Client: My target is a YlbF family regulator from Bacillota: MNAYDKGTELARALKESDEFKALGKARRELDTDAGARDMVKDFLRKQMEMQIEVMSGKADVKAKQDSLQKLGELLSLNARARDYISAYFRFQQVMQDIYKMIGDAVGEGMDPFAEK

My starting antibody Fv is: VH: DVQLQESGPSLVKPSQTLSLTCSVTGDSISSDFWSWIRKFPGNRLEYMGYVFNLGLAVYNPSLKSRISITRDTSKNQYYLDLNSVTTEDTATYYCANDKGEYWGQGTLVTVSA VL: DIVLTQSPATLSVTPGNSVSLSCRASQSVLNDLHWYQQKSHESPRLLIKAASERFSGIPSRFSGSGSGTDFTLSINSVETEDFGMYFCQQYLNVPQTFGGGTKLEIK

Backbone model:
């Protein structure tokens, strides 16, 4: 059993998944509207920035939430942008589930203090 | 199959807070926009707002001062809180994904002294 | 708020005949309009999304057309199961709004 061969099989399965196909379709529709595409890029960047600041405990969380709120209101006005964001996060959930499955399977071996 | 189910009180007194729960099965709530819609007597539908990741919520401006929509991904639930209700808030409340593909069965909430 | 005006308020039809339901917006909503059916004691059911895209599982006798301010839901050869309320919804502007509905009833 070769882990690299199984990783290749997993990658192919992910590309053939309903979630990845939906993301591809939503991306093609988004690409027809450069304004919507820019809006999505800005939204995803701001969400990542806020997530990092929340994790670091920075005091200005309120201002970041207000900025994301305003962008969320603009995002509500663009169905292609919203469709892409939904498909993006659905596929990210699939990836997180896969990471969890792998982590659960090898977690004991990755912990140097695990009992033998 | 995705299913949504509203739960909460069917009777609320004026000036209190109306609190409803939407339980989602068959899908994770962390990857979609989830909304509340209500239907008044006389068949008038009103969009109330949605919630999304990291506490992002967008509300109908007519409700903004008294509405809160939140979520709990560990329970796969999202919530409606509507403060300071009056008899004009009597309606059937629905939860739905924001694209309108999946709807709960609806719950009638009566606001009465 | 964008007002959606649906007409007629009530439409009586004999099964087998075709009908058209109108939804007019107070300003352009591009093609960001959904159509829903709601039968008595049921939740709304998405029929048409984005003005003209039939949702999965919806019979082909339902079709949507229009853009901007004028939208039409067409039902070819109405069946007895089609009677009920029909709503349009715009999702271009916050707040998203619904029309007042058209009741489709048996003649």
């Amino acid at each position: 059993m070769n882990a690299y061969d199984k990783g290749t099989e997993l990658a192919r399965a992910l590309k053939e998944s309903d979630e990845f196909k939906a993301l591809g379709k939503a991306r093609r529709e988004l690409d027809t509207d450069a304004g919507a595409r820019d809006m999505v890029k800005d939204f995803l960047r701001k969400q990542m920035e806020m997530q990092i600041e929340v994790m670091s405990g920075k005091a200005d969380v309120k201002a970041k939430q207000d900025s994301l709120q305003k962008l969320g209101e603009l995002l509500s006005l663009n169905a292609r942008a919203r469709d892409y964001i939904s498909a993006y996060f659905r596929f990210q959930q699939v990836m997180q589930d896969i990471y969890k499955m792998i982590g659960d399977a090898v977690g004991e071996g990755m912990d140097p203090f695990a009992e033998k | 199959d995705v299913q949504l189910q509203e739960s909460g009180p069917s009777l609320v007194k004026p000036s209190q807070t109306l609190s409803l729960t939407c339980s989602v099965t068959g899908d994770s709530i962390s990857s979609d926009f989830w909304s509340w819609i209500r239907k008044f007597p006389g068949n008038r539908l009103e969009y109330m707002g949605y919630v999304f990741n990291l506490g992002l919520a967008v509300y109908n401006p007519s409700l903004k001062s008294r509405i809160s929509i939140t979520r709990d991904t560990s329970k796969n639930q999202y919530y409606l809180d509507l403060n300071s209700v009056t008899t004009e808030d009597t309606a059937t409340y629905y939860c739905a994904n924001d694209k309108g593909e999946y709807w709960g069965q609806g719950t009638l909430v009566t606001v009465s002294a | 708020d964008i007002v959606l005006t649906q007409s007629p308020a009530t439409l009586s039809v004999t099964p087998g005949n075709s009908v058209s339901l109108s939804c007019r917006a107070s300003q352009s909503v591009l093609n960001d309009l959904h159509w829903y059916q709601q039968k008595s004691h049921e939740s709304p059911r998405l029929l048409i999304k984005a003005a003209s895209e039939r949702f999965s599982g919806i019979p082909s006798r339902f079709s949507g057309s229009g853009s901007g301010t004028d939208f039409t839901l067409s039902i070819n050869s109405v069946e007895t199961e089609d009677f009920g309320m029909y709503f349009c919804q715009q999702y271009l502007n916050v707040p998203q709004t619904f029309g007042g509905g058209t009741k489709l009833e048996i003649k």

Where does it sit?

Consultant: On a helical surface, with heavy F52 against target F43, I85 and F89, and salt bridges from heavy D27 to target R90 and heavy D98 to target R82. Every structure here is modelled, so every binding effect is a prediction. Numbering is sequential along each chain. Binder residues are marked heavy or light; the rest are the target's. The parent is the best design so far.

Client: Heavy V58 packs against E73. Does heavy V58→K make the binder less sticky?

Consultant: No, it is predicted to be about equally sticky, so the parent stays. The lysine only grazes S76 and L77. Light D32 gains a salt bridge to R80 while heavy F52 loses F43, changes that may cancel.

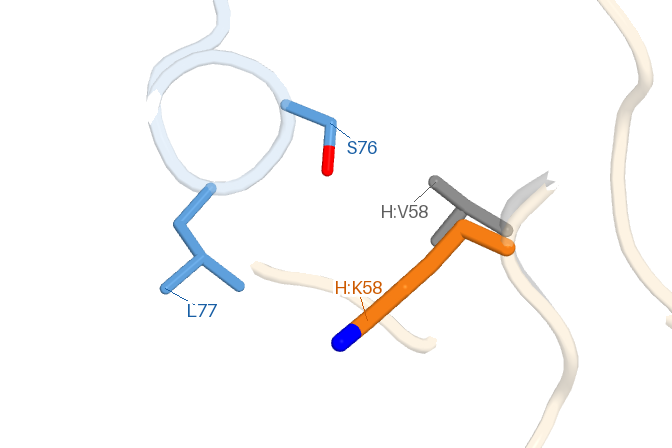
Heavy V58→K near target S76 and L77, with the old side chain gray, the new one orange and target residues blue. Dashes in these pictures mark polar contacts in a single prediction; the text follows the consensus of the predictions, so the two can differ.

Client: Heavy N53 brushes Q47 and F89, and heavy D98 pairs with R82. Does heavy N53→M + D98→W make a weaker binder?

Consultant: Yes, weaker in the prediction, with no reliable pose. Losing the charge pair may matter, but this mutant cannot separate the mutations.

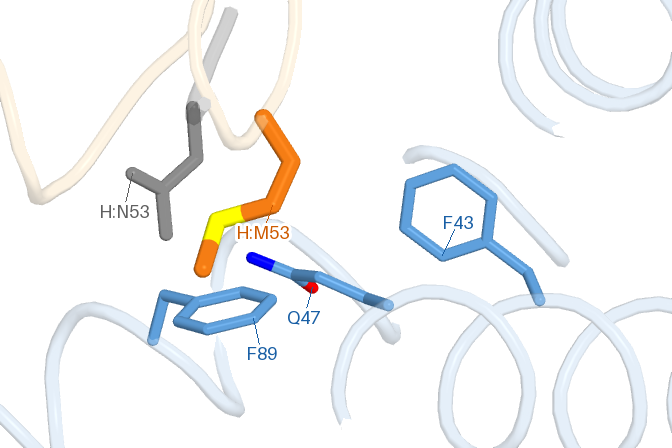
Heavy N53→M laid onto the parent's pose, near target F43, Q47 and F89.

Client: Heavy K99 lightly touches D83 and S86. Can heavy K99→F out-bind the parent?

Consultant: No, it is predicted to fall short, and its placement is uncertain. An aromatic ring probably suits this polar, acidic spot less than lysine does.

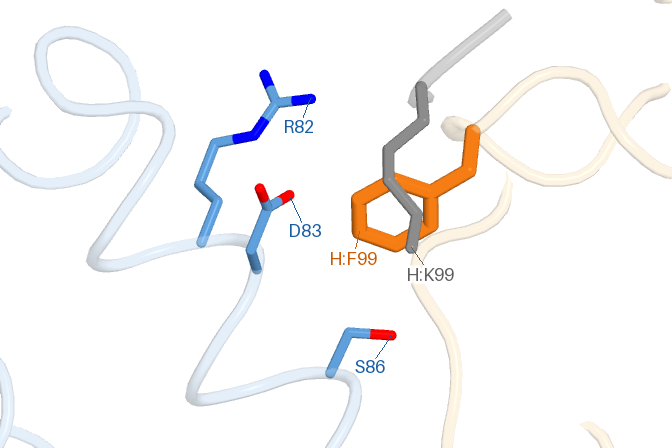
Heavy K99→F with target R82, D83 and S86.

Client: Is heavy D98→W alone, replacing the partner of R82, beneficial?

Consultant: No, it is computed to be detrimental, again without a trustworthy pose. Tryptophan may be too bulky here, and it lacks a side-chain oxygen for the arginine.

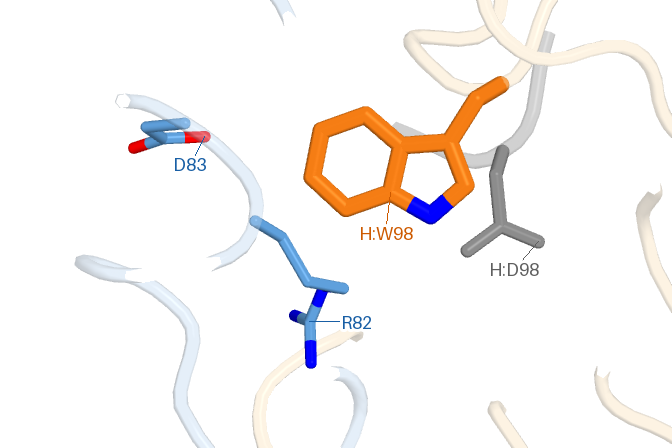
Heavy D98→W with target R82 and D83.

Client: Heavy S30 grazes F89 and Q93, and heavy Y50 hydrogen-bonds to G72 and S76. Heavy F52 covers F43, I85 and F89, while heavy L56 meets F43, Q69 and G72. How does heavy S30→E + Y50→S + F52→P + L56→E rank against the parent?

Consultant: The parent is predicted to bind more strongly, and the mutant finds no dependable pose. Stripping out central aromatic rings is a plausible cause, though no mutation is isolated.

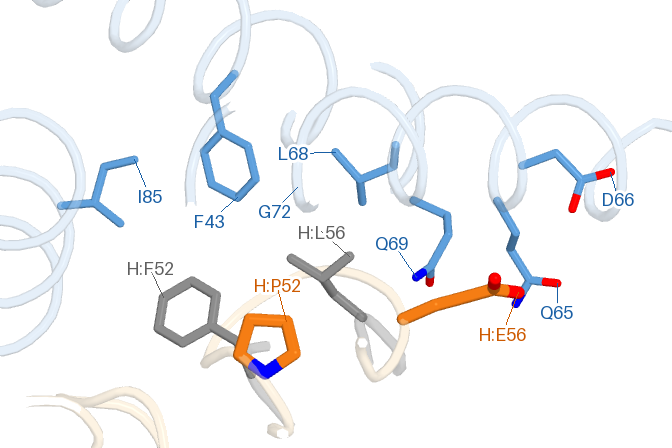
Heavy L56→E and F52→P laid onto the parent's pose, near target F43, Q65, D66, L68, Q69, G72 and I85.

Client: Light L92 skims S76 and L77. Does light L92→M enhance binding?

Consultant: Yes, the models show enhancement, and this becomes the parent. Methionine lightly touches L77, N78, A79 and R82. Light D32 gains a salt bridge to R80, which may help, although heavy Y50 loses its hydrogen bonds to G72 and S76.

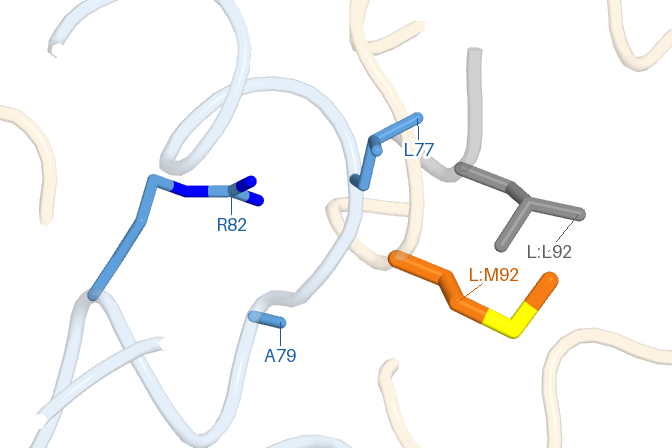
Light L92→M with target L77, A79 and R82.

Client: Heavy L54 packs against Q47 and L68, and light N93 brushes S76, L77 and R82. Is heavy L54→Q + light N93→Y less sticky?

Consultant: Yes, it is predicted to be far less sticky. The glutamine trades L68 for Q51, the tyrosine finds no lasting contact, and light E53 loses its salt bridge to K25. Reduced hydrophobic packing may contribute, but either mutation could be responsible.

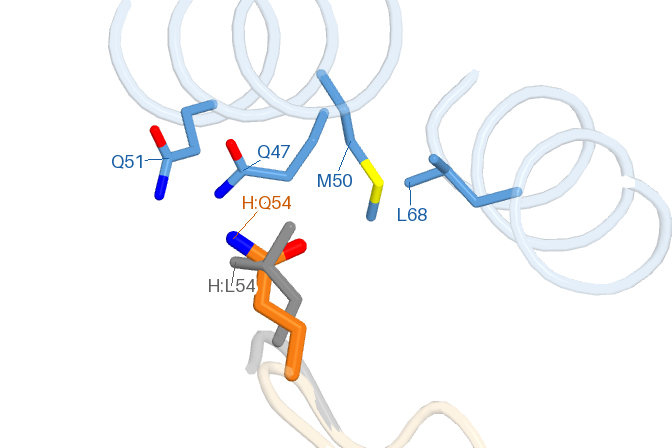
Heavy L54→Q with target Q47, M50, Q51 and L68.

Client: Heavy G55 has no stable contact. Does heavy G55→K weaken binding?

Consultant: Yes, the prediction is weaker. Lysine merely grazes Q65, and heavy Y50 regains its bond to G72. These contacts don't explain the loss.

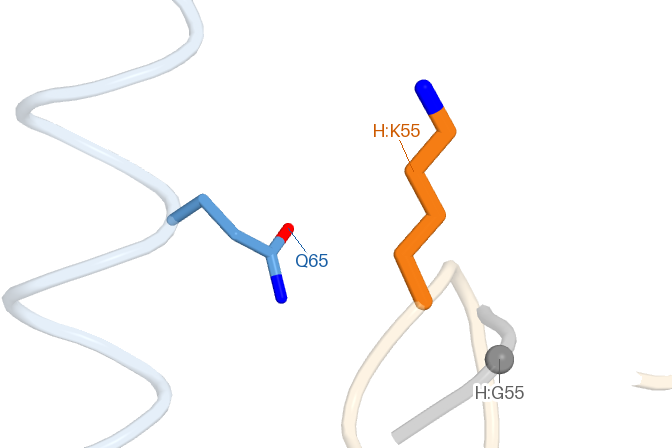
Heavy G55→K with target Q65.

Client: Heavy S31 rests on R90, and heavy D98 now lacks a steady partner. Light V94 packs against S76 with a backbone hydrogen bond, and light Q96 grazes R82. Can heavy S31→L + D98→N + light V94→P + Q96→L out-bind the parent?

Consultant: Yes, it is predicted to, and all four carry forward. The pose shifts. Heavy L31 packs against F89, R90 and Q93, its backbone bonding to S86 and R90. Heavy N98 and Y50 hydrogen-bond to R82, light P94 rests on L77, and light L96 still grazes R82. Added nonpolar packing and polar partners for R82 plausibly help, but the credit belongs to the group.

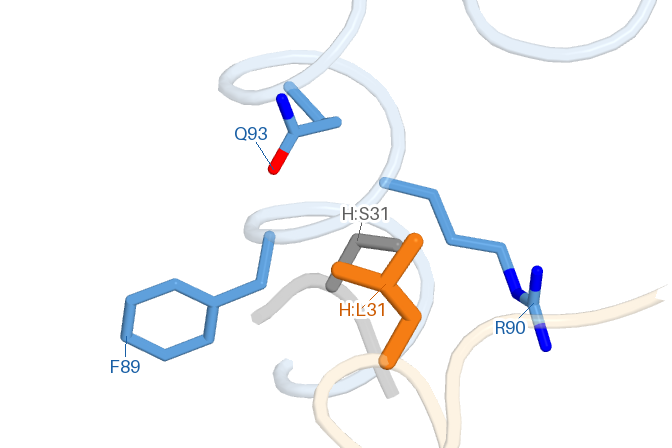
Heavy S31→L with target F89, R90 and Q93.

Client: The backbone of heavy G55 now bonds to Q69, and light M92 skims L77. Is heavy G55→K + light M92→N beneficial?

Consultant: Yes, it is modelled as beneficial and becomes the parent. Both positions keep the same contacts, leaving the gain unexplained. This lysine hurt earlier, so the shifted pose or the accompanying mutation may matter.

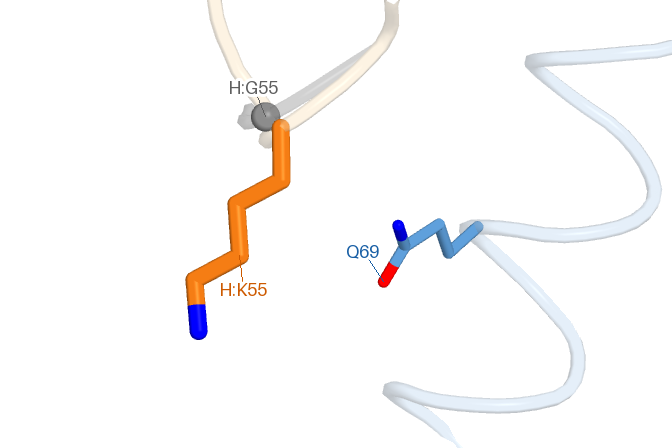
Heavy G55→K with target Q69.

Client: Heavy K99 now forms a salt bridge with D83. Which binds more strongly, heavy K99→R or the parent?

Consultant: Neither; they look equivalent in the models, and lysine stays. Arginine gives up that bridge and sits near the similarly charged R90, so the contacts don't account for the tie.

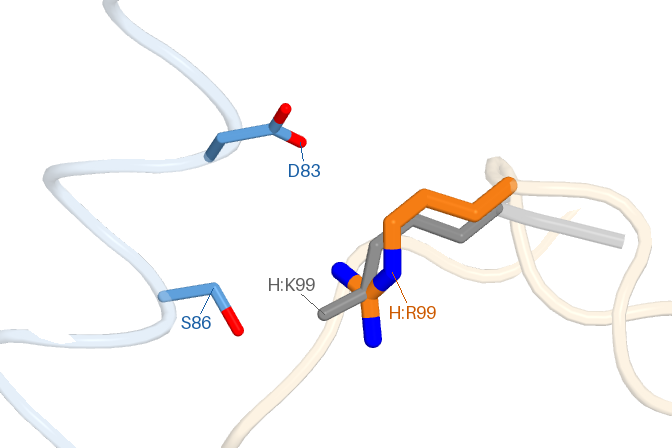
Heavy K99→R with target D83 and S86.

Client: Heavy K55 bonds to Q69 through its backbone. Does heavy K55→N enhance binding?

Consultant: No, predicted binding is essentially unaltered, and the parent stands. Asparagine keeps the backbone bond, suggesting the positive charge is dispensable.

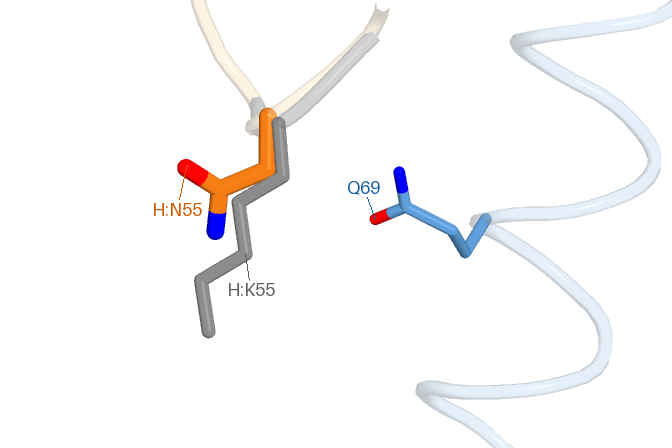
Heavy K55→N with target Q69.

Client: Heavy D32 forms a salt bridge with R90, and light L30 brushes R80. Is heavy D32→H + light L30→E less sticky?

Consultant: Yes, far less by prediction, with no credible pose. Removing the acid beside R90 is a likely contributor, though the light mutation may also hurt.

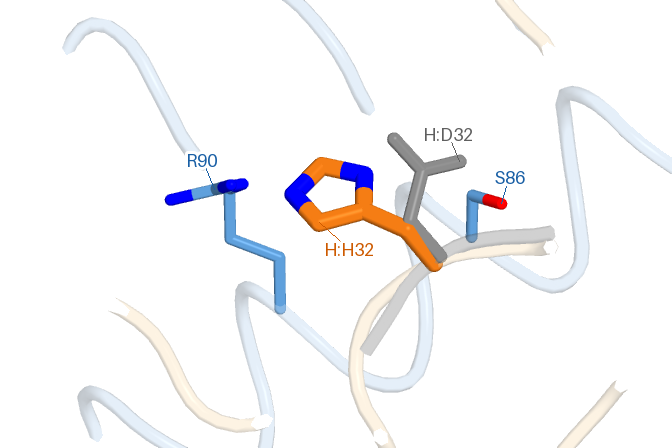
Heavy D32→H with target S86 and R90.

Client: Heavy D32 pairs with R90, and light D32 with R80. Does heavy D32→N + light D32→S make a weaker binder?

Consultant: Yes, it is computed to be much weaker. Heavy N32 hydrogen-bonds to S86 and light S32 hardly reaches R80. Both salt bridges vanish, as does the one from heavy K99 to D83. Neutral polar groups seem poor substitutes for this pair of acids.

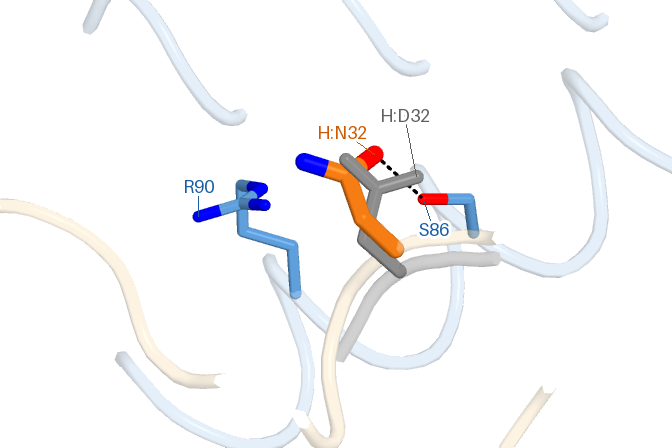
Heavy D32→N with target S86 and R90.

Client: Heavy K55 has its backbone bond to Q69, and light L96 grazes R82. Can heavy K55→G + light L96→Q out-bind the parent?

Consultant: No, it is predicted to fall far short. The glycine loses Q69, while the glutamine still grazes R82. Heavy F52 loses I85 and F89, and heavy Y50 its bond to R82. These peripheral positions may help seat the aromatic core, though their roles aren't separable.

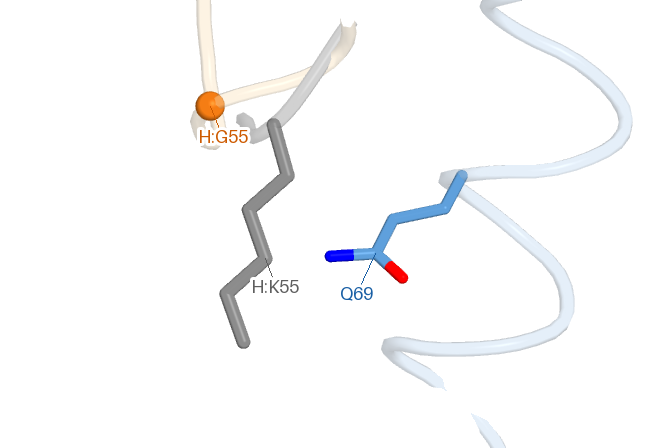
Heavy K55→G with target Q69.

Client: Heavy L56 lies against Q69 and G72. Is heavy L56→S beneficial?

Consultant: Yes, the prediction is beneficial, making this the parent. Serine hydrogen-bonds to the backbone of Q69 and E73 and packs against G72 and E73. Heavy F52 gains F43 and heavy F33 gains I85, although heavy L54 loses F43 and Q47. A small polar residue probably fits closer to the helix where glycine leaves it exposed.

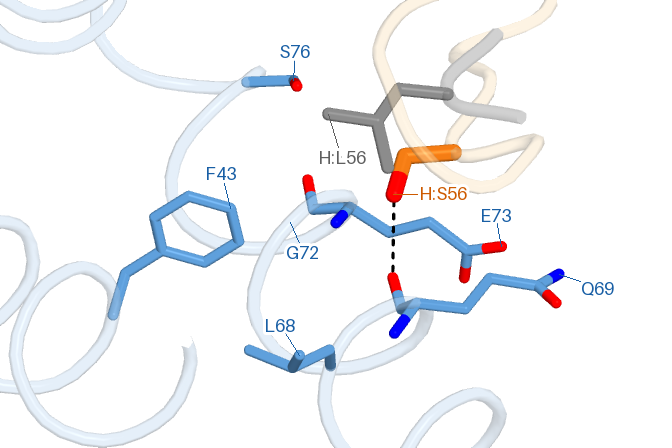
Heavy L56→S with target F43, L68, Q69, G72, E73 and S76.

Client: Light N93 has no persistent contact. How does light N93→Q rank against the parent?

Consultant: They look equivalent in the prediction, so asparagine stays. Glutamine just reaches L77, probably too lightly to matter.

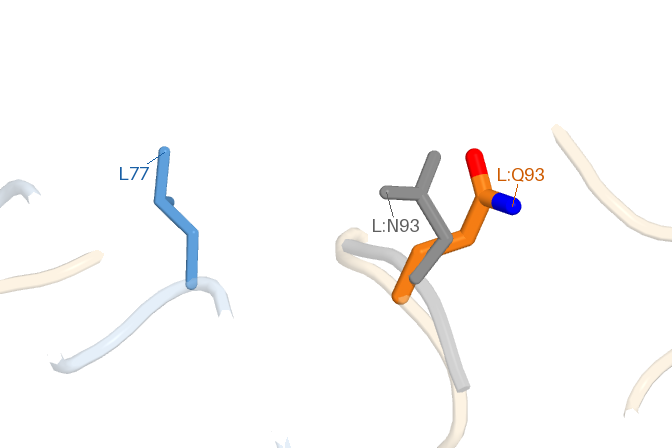
Light N93→Q with target L77.

Client: Heavy D32 hydrogen-bonds to S86 and pairs with R90. Does heavy D32→Y enhance binding?

Consultant: No, predicted binding is diminished, and the parent is retained. Tyrosine packs against R90 and hydrogen-bonds to it, but cannot pair with its charge. Heavy L31 also loses its bond to S86, and heavy K99 its bridge to D83. This position seems to need a compact acid.

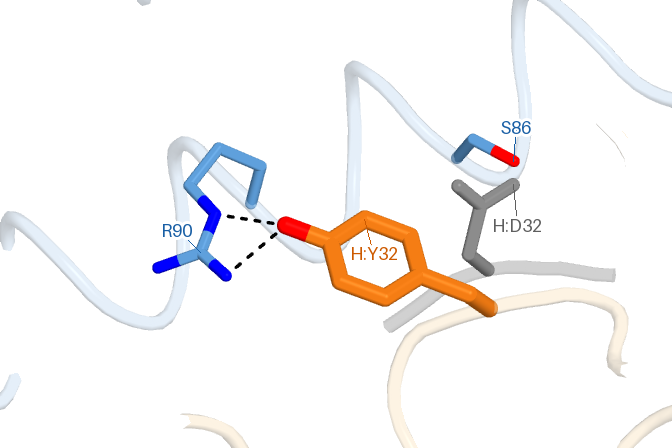
Heavy D32→Y with target S86 and R90.

Client: Which design is best overall?

Consultant: The one carrying heavy S31→L + G55→K + L56→S + D98→N + light L92→N + V94→P + Q96→L. It has a confidently modelled interface and is predicted to bind far better than the start: VH: DVQLQESGPSLVKPSQTLSLTCSVTGDSISLDFWSWIRKFPGNRLEYMGYVFNLKSAVYNPSLKSRISITRDTSKNQYYLDLNSVTTEDTATYYCANNKGEYWGQGTLVTVSA VL: DIVLTQSPATLSVTPGNSVSLSCRASQSVLNDLHWYQQKSHESPRLLIKAASERFSGIPSRFSGSGSGTDFTLSINSVETEDFGMYFCQQYNNPPLTFGGGTKLEIK

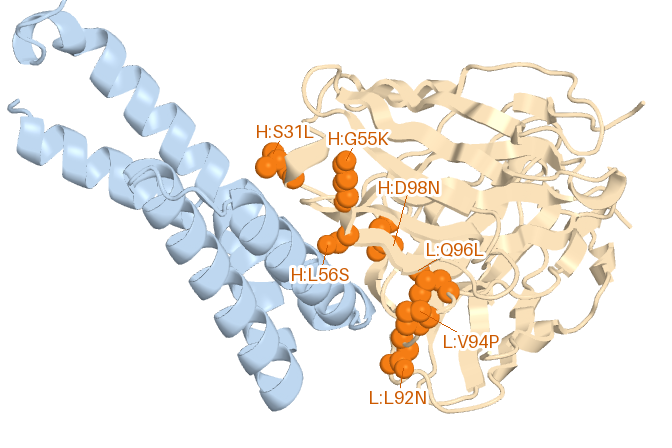
The final complex, with the target pale blue, the binder pale orange and side chains that differ from the start as orange spheres.

Client: What does this target want from a binder?

Consultant: The predictions favor a nonpolar core surrounded by matched charges. Aromatic heavy F52 covers F43, I85 and F89, with heavy F33 and Y50 alongside at S76 and R82. Heavy L31 on F89, heavy L54 on L68, light P94 on L77 and light Y91 on A79 extend the packing.

Acids face the target's basic residues: heavy D27 and D32 at R90, light D32 at R80 and light E53 at K25. The models also favor a basic residue at heavy 99 near D83, a compact hydrogen-bond acceptor at heavy 98 for R82, and serine at heavy 56 against the helix backbone. Heavy 55 tolerates lysine or asparagine.

They argue against bulky rings at heavy 32, 98 and 99. On the evidence of combined mutations, they also disfavor neutralizing both D32 residues, stripping the heavy 50 and 52 aromatics, or reverting heavy 55 and light 96 together.